The target is a bacterial DUF4258 domain-containing protein.

Target sequence: MLEIADLQALCADETIALTGHVLARMRQRGIRYTDIKHTIQTGEIIEQYATDYPYPSCLISSVDLHIVCGIGNGVLYIITAYRPSAEKWEADGKTRRS

Starting minibinder sequence: SEERRRYLLEILKELAKIIAEIEGKDEEEIYEEYMEYLKSQSPSVIEEILIGIFAAANYLNRENNPGGDEEIRRRLERIKKKLQ

A model of the two together, with the target as the first chain:
Amino acid sequence: MLEIADLQALCADETIALTGHVLARMRQRGIRYTDIKHTIQTGEIIEQYATDYPYPSCLISSVDLHIVCGIGNGVLYIITAYRPSAEKWEADGKTRRS
Amino acid sequence: SEERRRYLLEILKELAKIIAEIEGKDEEEIYEEYMEYLKSQSPSVIEEILIGIFAAANYLNRENNPGGDEEIRRRLERIKKKLQ
């Protein structure tokens, strides 16, 4: 299980990994790198994906932004980032609609 | 090697097709977007990027379909084995 404090401890330029794929998708979605860091520092883990490959991951939410990330070898890997849709998420950005 | 690069690029084609199906987008546009930043990379860098793309595709399948689409999940499982 990932803990928010462990993610926040690695939320720095020297320990965050962003691939070209993620950067391209962020540009398409108007998401800045500083938005990623701010969301990790102020948000909360709302889902855990303990069995994901290549490493355990989780979903972090602030109201306006979702980040999927994980930790491997002391590095915080950003898997994807997107703005939660009202179709799938309540207005708080943290509760799935059924 | 060129043989390894070709193998990894076949995996990229499979992943691009899956992502295009999930997002309702054109497969060739997705593939070309990925190739733009992969075309000059070494095979080891390409492999690392493919693992990241796999992780994103796996998440997207679960997010857009409750429990994930069964056919797409099986295709992703086969790709995971190729990356391990």

Every structure and binding outcome here is a computed prediction, and none has been measured.

We begin by changing the binder's glutamine 84 to serine, and predicted binding is reduced. Gln84, at the end of the chain, rests against the target's Tyr53. Serine may be too short to do that, though the model cannot place this variant reliably. The starting design remains our baseline.

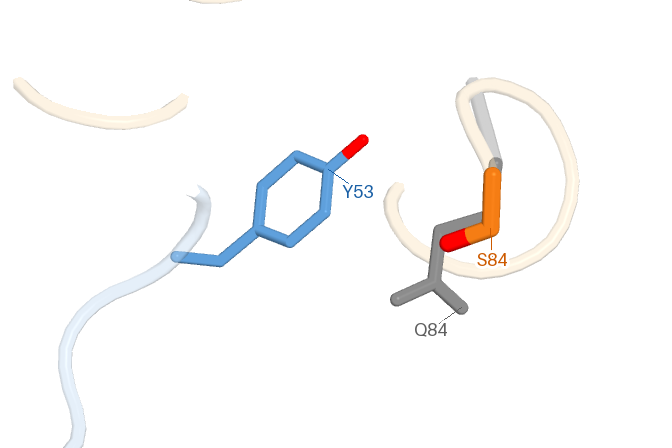
Glutamine 84 to serine beside target Tyr53, with the old side chain in gray, the new one in orange and the target in blue. These views use one predicted model apiece and draw its polar contacts as dashes; the text follows the consensus of the predictions, so the two can differ.

Changing asparagine 58 to glutamine, in helix 3, makes the modelled interaction much stronger. Asn58 only grazes the target's Asp52, whereas Gln58 lies against Asp52 and Tyr53 and hydrogen-bonds to the Tyr53 backbone. One extra methylene apparently brings the amide within reach. The binder's Tyr34 and Ala56 also gain contacts with target His21. This becomes the baseline.

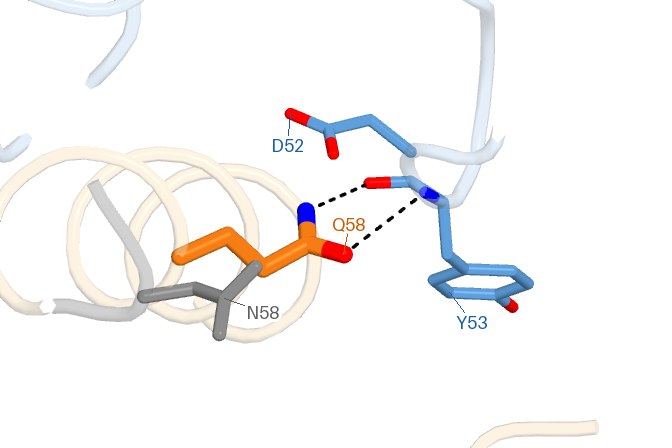
Asparagine 58 to glutamine, with target Asp52 and Tyr53.

Next we combine phenylalanine 54 to leucine, glutamine 58 to asparagine, tyrosine 59 to phenylalanine and aspartate 69 to serine. Together they are expected to hurt. Leu54 still meets target Tyr53, and loop position 69 stays clear of the target. But Asn58 loses glutamine's contacts, and Phe59, lacking a hydroxyl, cannot hydrogen-bond to target Tyr82. Either loss could matter, and we keep none of these changes.

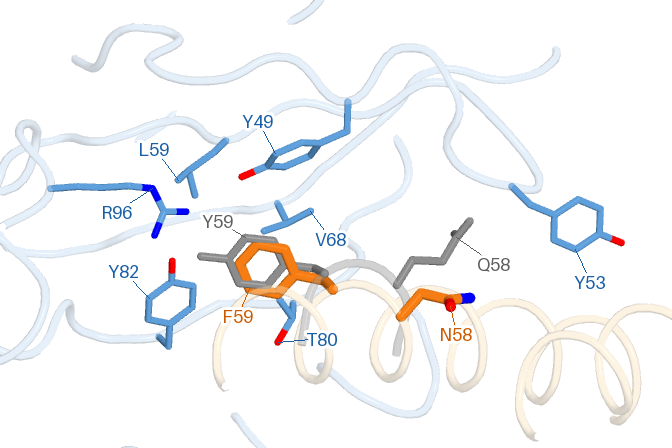
Tyrosine 59 to phenylalanine and glutamine 58 to asparagine, with target residues including Tyr49, Tyr53 and Tyr82.

With leucine 83 to tryptophan, in helix 4, predicted binding falls sharply. Leu83 sits against target Tyr53, and the variant has no dependable bound arrangement. The bulky indole may not fit there.

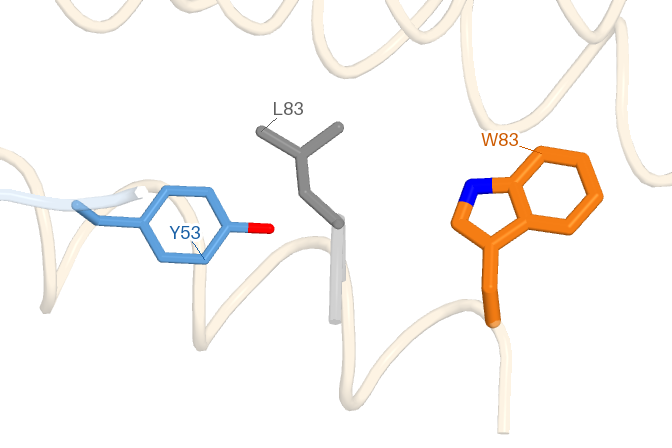
Leucine 83 to tryptophan near target Tyr53, with the variant laid onto the baseline's pose.

Now take isoleucine 53 to glutamate, leucine 60 to arginine, glutamate 63 to methionine and glutamine 84 to asparagine. By the model, this variant is far less likely to bind, and its placement is uncertain. In the baseline, Glu63 pairs with target Lys88, Ile53 brushes target His21, and Gln84 meets target Tyr53, while Leu60 has no steady partner. Losing the salt bridge or putting charges at two hydrophobic positions of helix 3 could be responsible.

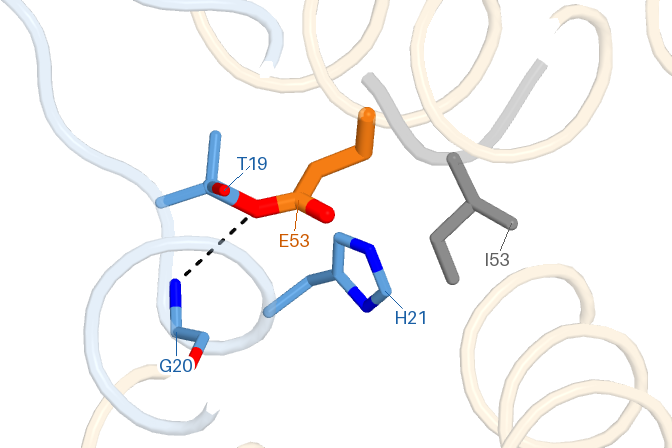
Isoleucine 53 to glutamate, with target Thr19, Gly20 and His21.

In helix 2, glutamate 33 to valine leaves predicted binding essentially unchanged. A hydrogen bond to target Gln28 gives way to a faint contact with Ala24, and the binder's Glu63 loses its salt bridge to target Lys88. Neither bond seems essential. The baseline stays.

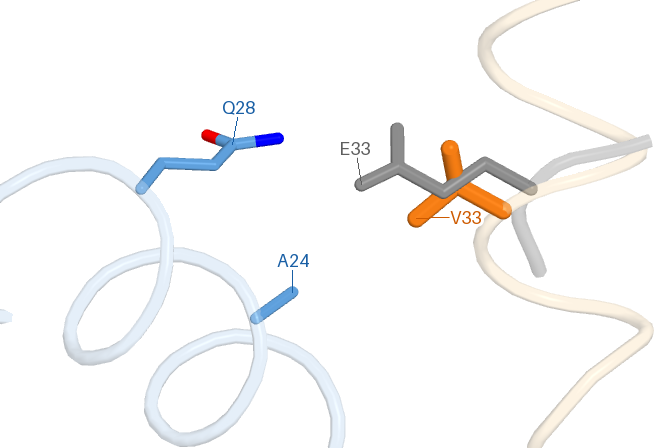
Glutamate 33 to valine, with target Ala24 and Gln28.

Glutamate 33 to aspartate makes little difference to the modelled interaction. The shorter acid loses target Gln28 and just reaches Arg25, while the binder's Tyr34 and Ala56 lose contacts with target His21. Position 33 looks tolerant, and we retain glutamate.

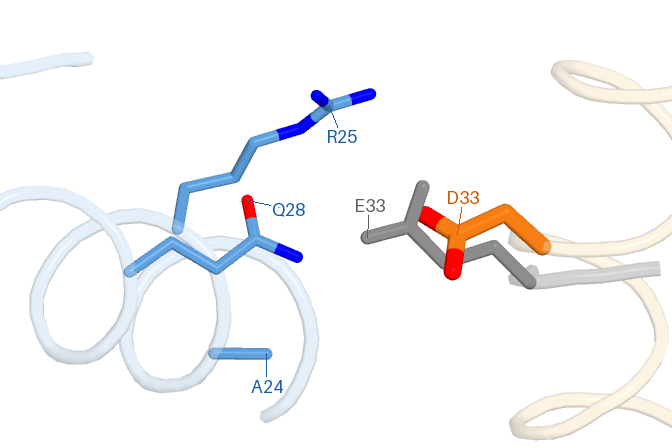
Glutamate 33 to aspartate, with target Ala24, Arg25 and Gln28.

Back in helix 3, arginine 62 to aspartate is expected to hurt badly. Arg62 lies against the target's Tyr49, forms a salt bridge with Asp52 and shares a backbone hydrogen bond with Arg96. The model finds no convincing complex for the variant, plausibly because a short acid both gives up the packing and repels Asp52.

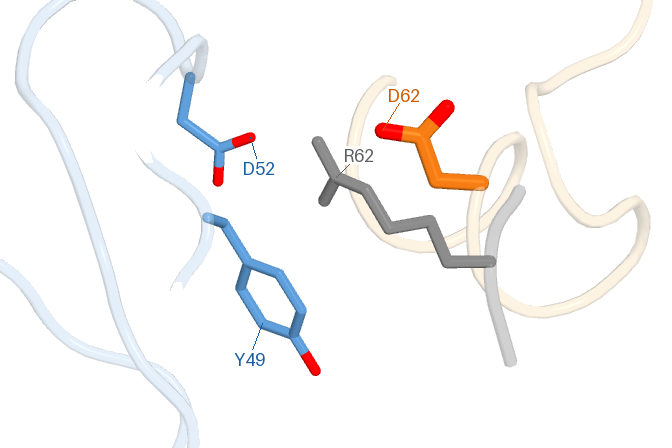
Arginine 62 to aspartate, with target Tyr49 and Asp52.

When we change tyrosine 34 to asparagine, in helix 2, the modelled interaction gets weaker. Asn34 still hydrogen-bonds to target His21, but the binder's Ala56 and Gln58 no longer rest against target His21 and Tyr53, respectively. The ring may help seat the binder in a way that a hydrogen bond alone cannot.

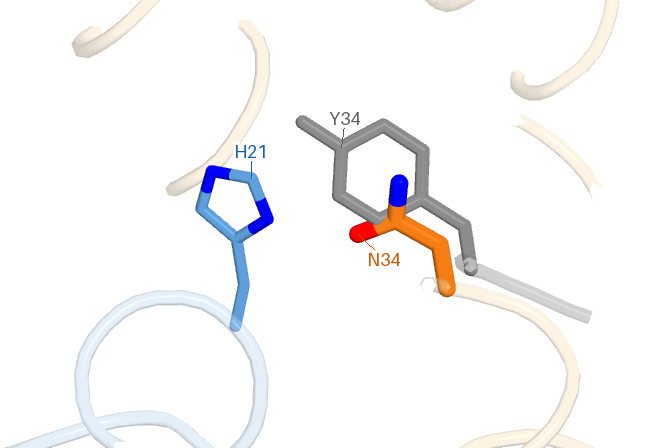
Tyrosine 34 to asparagine, with target His21.

Another variant joins tyrosine 34 to valine, tyrosine 37 to leucine, alanine 55 to leucine and alanine 56 to glycine. Predicted binding is greatly reduced. Leu55 adds target Tyr53, Pro54 and Tyr55 to alanine's contact with Ile79, and binder position 37 shifts from target Gly20 to His21. However, Val34 loses the hydrogen bond to that histidine, and Gly56 no longer touches it. Glycine may also loosen helix 3, but we cannot separate these effects.

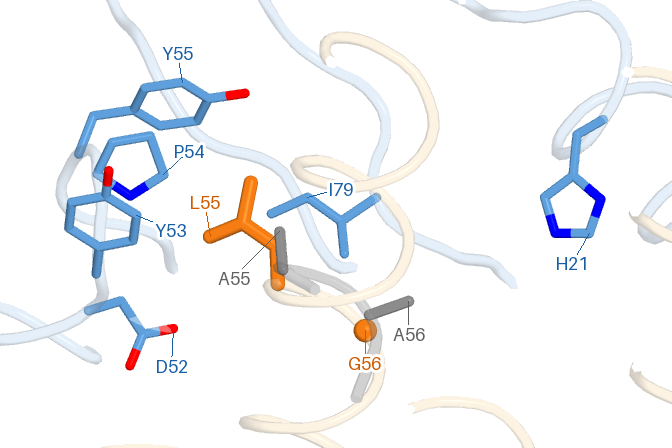
Alanine 55 to leucine and alanine 56 to glycine, with target residues including His21, Tyr53, Pro54, Tyr55 and Ile79.

On its own, alanine 56 to tyrosine makes binding less likely, by the model. The alanine nestles against target His21, while the tyrosine reaches Thr80 and hydrogen-bonds to Arg25. Meanwhile, the binder's Tyr59 leaves target Tyr49, and its Glu63 approaches the like-charged target Glu47. The large ring seems to disturb how helix 3 sits.

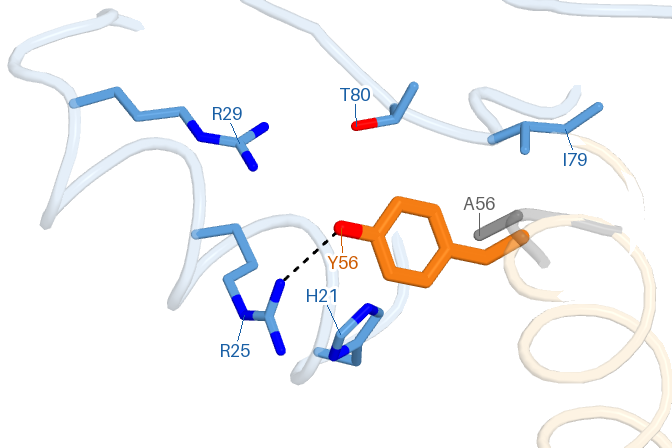
Alanine 56 to tyrosine, with target His21, Arg25, Arg29, Ile79 and Thr80.

Consider leucine 9 to methionine, phenylalanine 54 to methionine, alanine 56 to threonine and arginine 74 to glutamate. The modelled interaction gets much weaker, with no trustworthy placement. Of the original residues, only Phe54 and Ala56 steadily touch the target, at Tyr53 and His21. Losing the ring or crowding the histidine is a plausible cause, though neither is isolated.

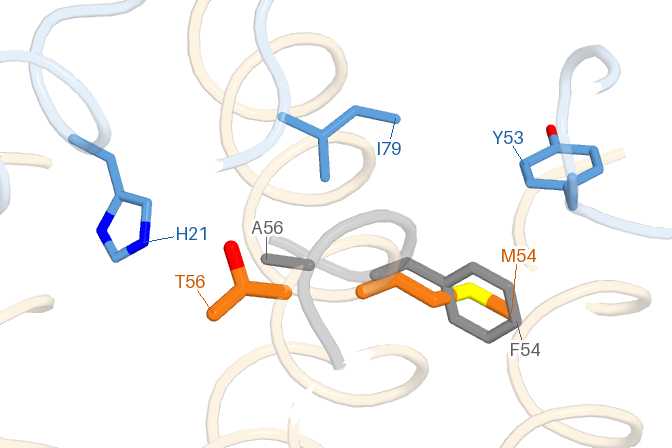
Alanine 56 to threonine and phenylalanine 54 to methionine, with target His21, Tyr53 and Ile79.

Still on the Gln58 baseline, we try isoleucine 30 to valine, phenylalanine 54 to tyrosine, arginine 73 to lysine and arginine 78 to lysine. Predicted binding is improved. Only position 54 steadily touches the target, keeping a ring against Tyr53. Elsewhere, the binder's Glu23 and Glu33 gain salt bridges to target Arg29 and Arg25, and its Lys25 hydrogen-bonds to target Gln28, although some packing against target Gly20 and Tyr53 is lost. No single change can take the credit, and all four enter the baseline.

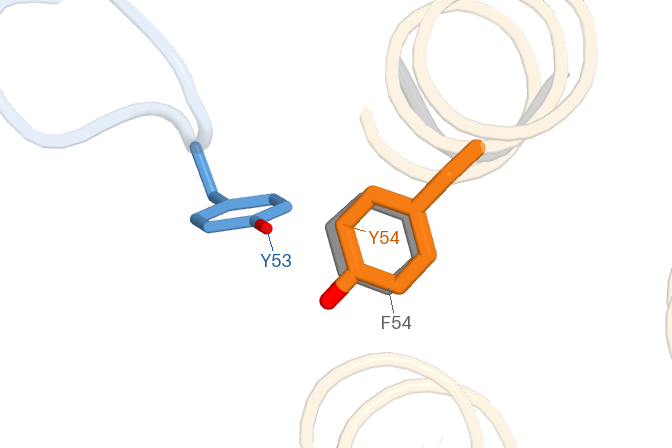
Phenylalanine 54 to tyrosine, with target Tyr53.

Late in helix 3, asparagine 64 to tyrosine is expected neither to help nor to hurt. Both side chains merely skim target Lys88, so the ring apparently finds little to hold. We keep asparagine.

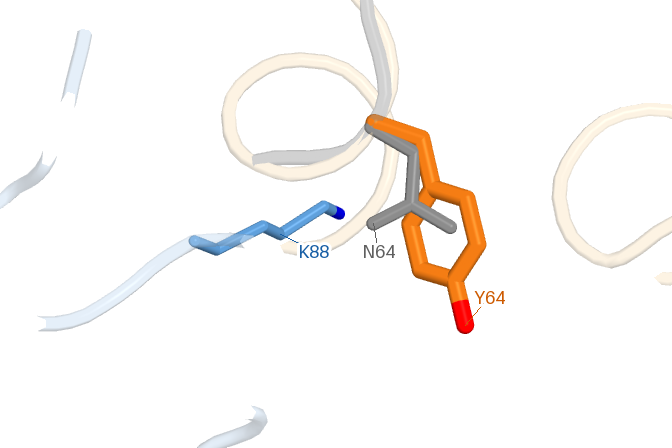
Asparagine 64 to tyrosine, with target Lys88.

Changing glutamine 58 to lysine greatly weakens the modelled interaction. A positive charge might seem suited to target Asp52, yet Lys58 hardly reaches it and loses the hydrogen bond to the target's Tyr53 backbone. The binder's Glu63 also parts from target Lys88. A well-placed amide appears to matter more here than charge.

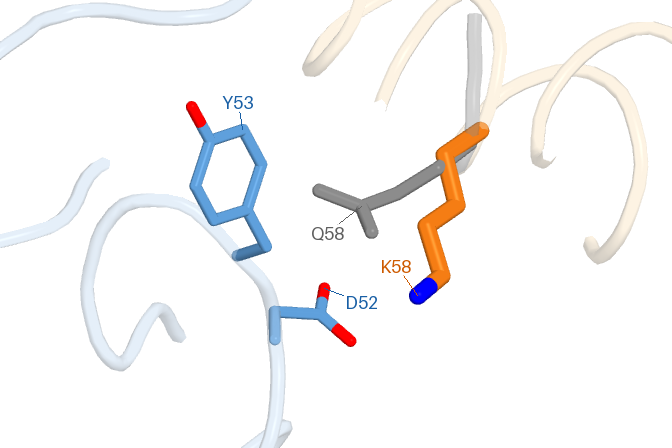
Glutamine 58 to lysine, with target Asp52 and Tyr53.

We then combine isoleucine 19 to arginine, isoleucine 53 to methionine, arginine 62 to tryptophan and asparagine 64 to glutamine. The model finds binding far less likely and cannot settle on a complex. The binder's Ile19, Ile53 and Asn64 make only glancing contacts in the baseline. Trp62 cannot keep arginine's salt bridge to target Asp52, and Arg19, in helix 1, may repel target Arg25. Either could contribute.

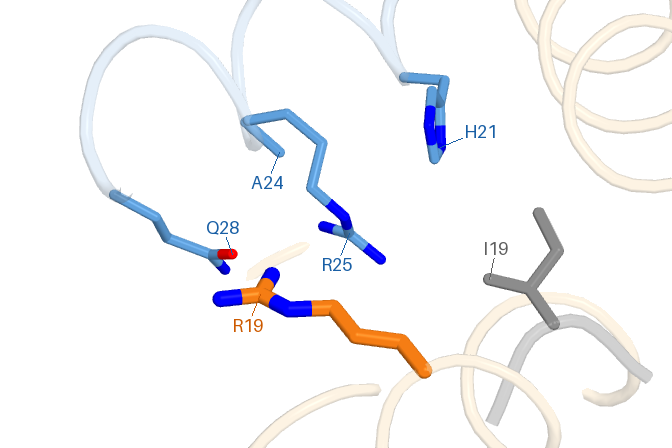
Isoleucine 19 to arginine near target His21, Ala24, Arg25 and Gln28, with the variant laid onto the baseline's pose.

With isoleucine 51 to leucine, in helix 3, the modelled interaction gets stronger. Ile51 touches target Pro54, while Leu51 covers Tyr53 as well, so moving the branch outward seems to fit this loop better. The binder's Glu48 also gains packing and a hydrogen bond with target Tyr77, and its Gln58 gains a hydrogen bond to target Asp52. We keep this change.

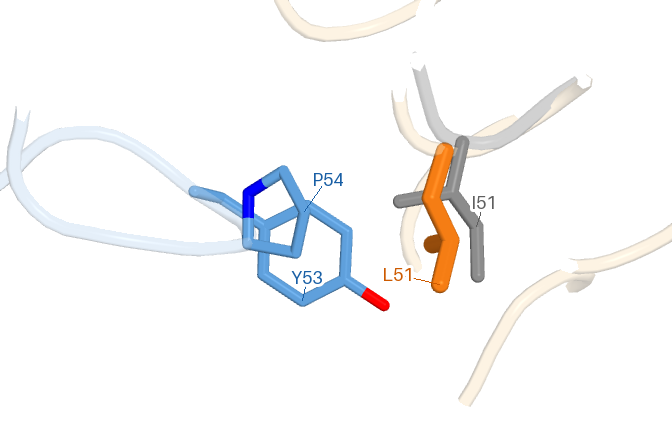
Isoleucine 51 to leucine, with target Tyr53 and Pro54.

That variant is the best overall, with a confidently modelled interface and much better predicted binding than the start. Its new residues are Val30, Leu51, Tyr54, Gln58, Lys73 and Lys78.

Final sequence: SEERRRYLLEILKELAKIIAEIEGKDEEEVYEEYMEYLKSQSPSVIEEILLGIYAAAQYLNRENNPGGDEEIKRRLEKIKKKLQ

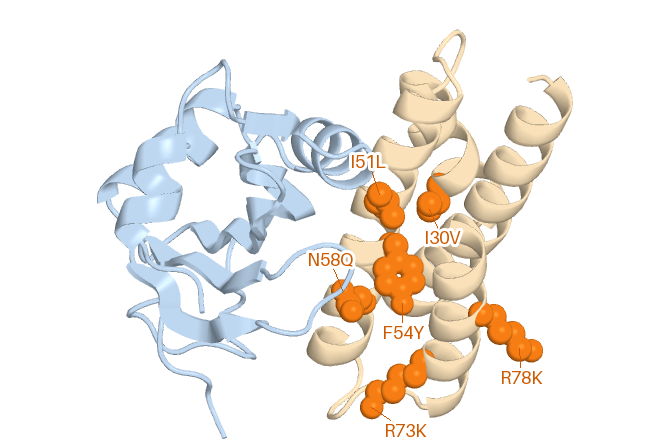
The final complex, with the target in pale blue, the binder in pale orange and side chains that differ from the start as orange spheres.

So what does this target want? The predictions favor a binder whose helix 3 engages the target's loop from Asp52 to Pro54. Single changes support leucine at binder position 51 for packing, glutamine at 58 for hydrogen bonds, and arginine at 62 opposite the acid. They also favor a small alanine at 56 and a tyrosine at 34, both against target His21, and retaining Leu83 and Gln84 near target Tyr53.

With less direct evidence, the predictions favor an aromatic ring at binder position 54, a tyrosine at 59 reaching target Tyr82, and acids at 23 and 63 facing the target's basic residues. Positions 33 and 64 tolerate the substitutions tried. The things to avoid are an acid at 62, lysine or a shorter amide at 58, and bulky rings at 56 or 83.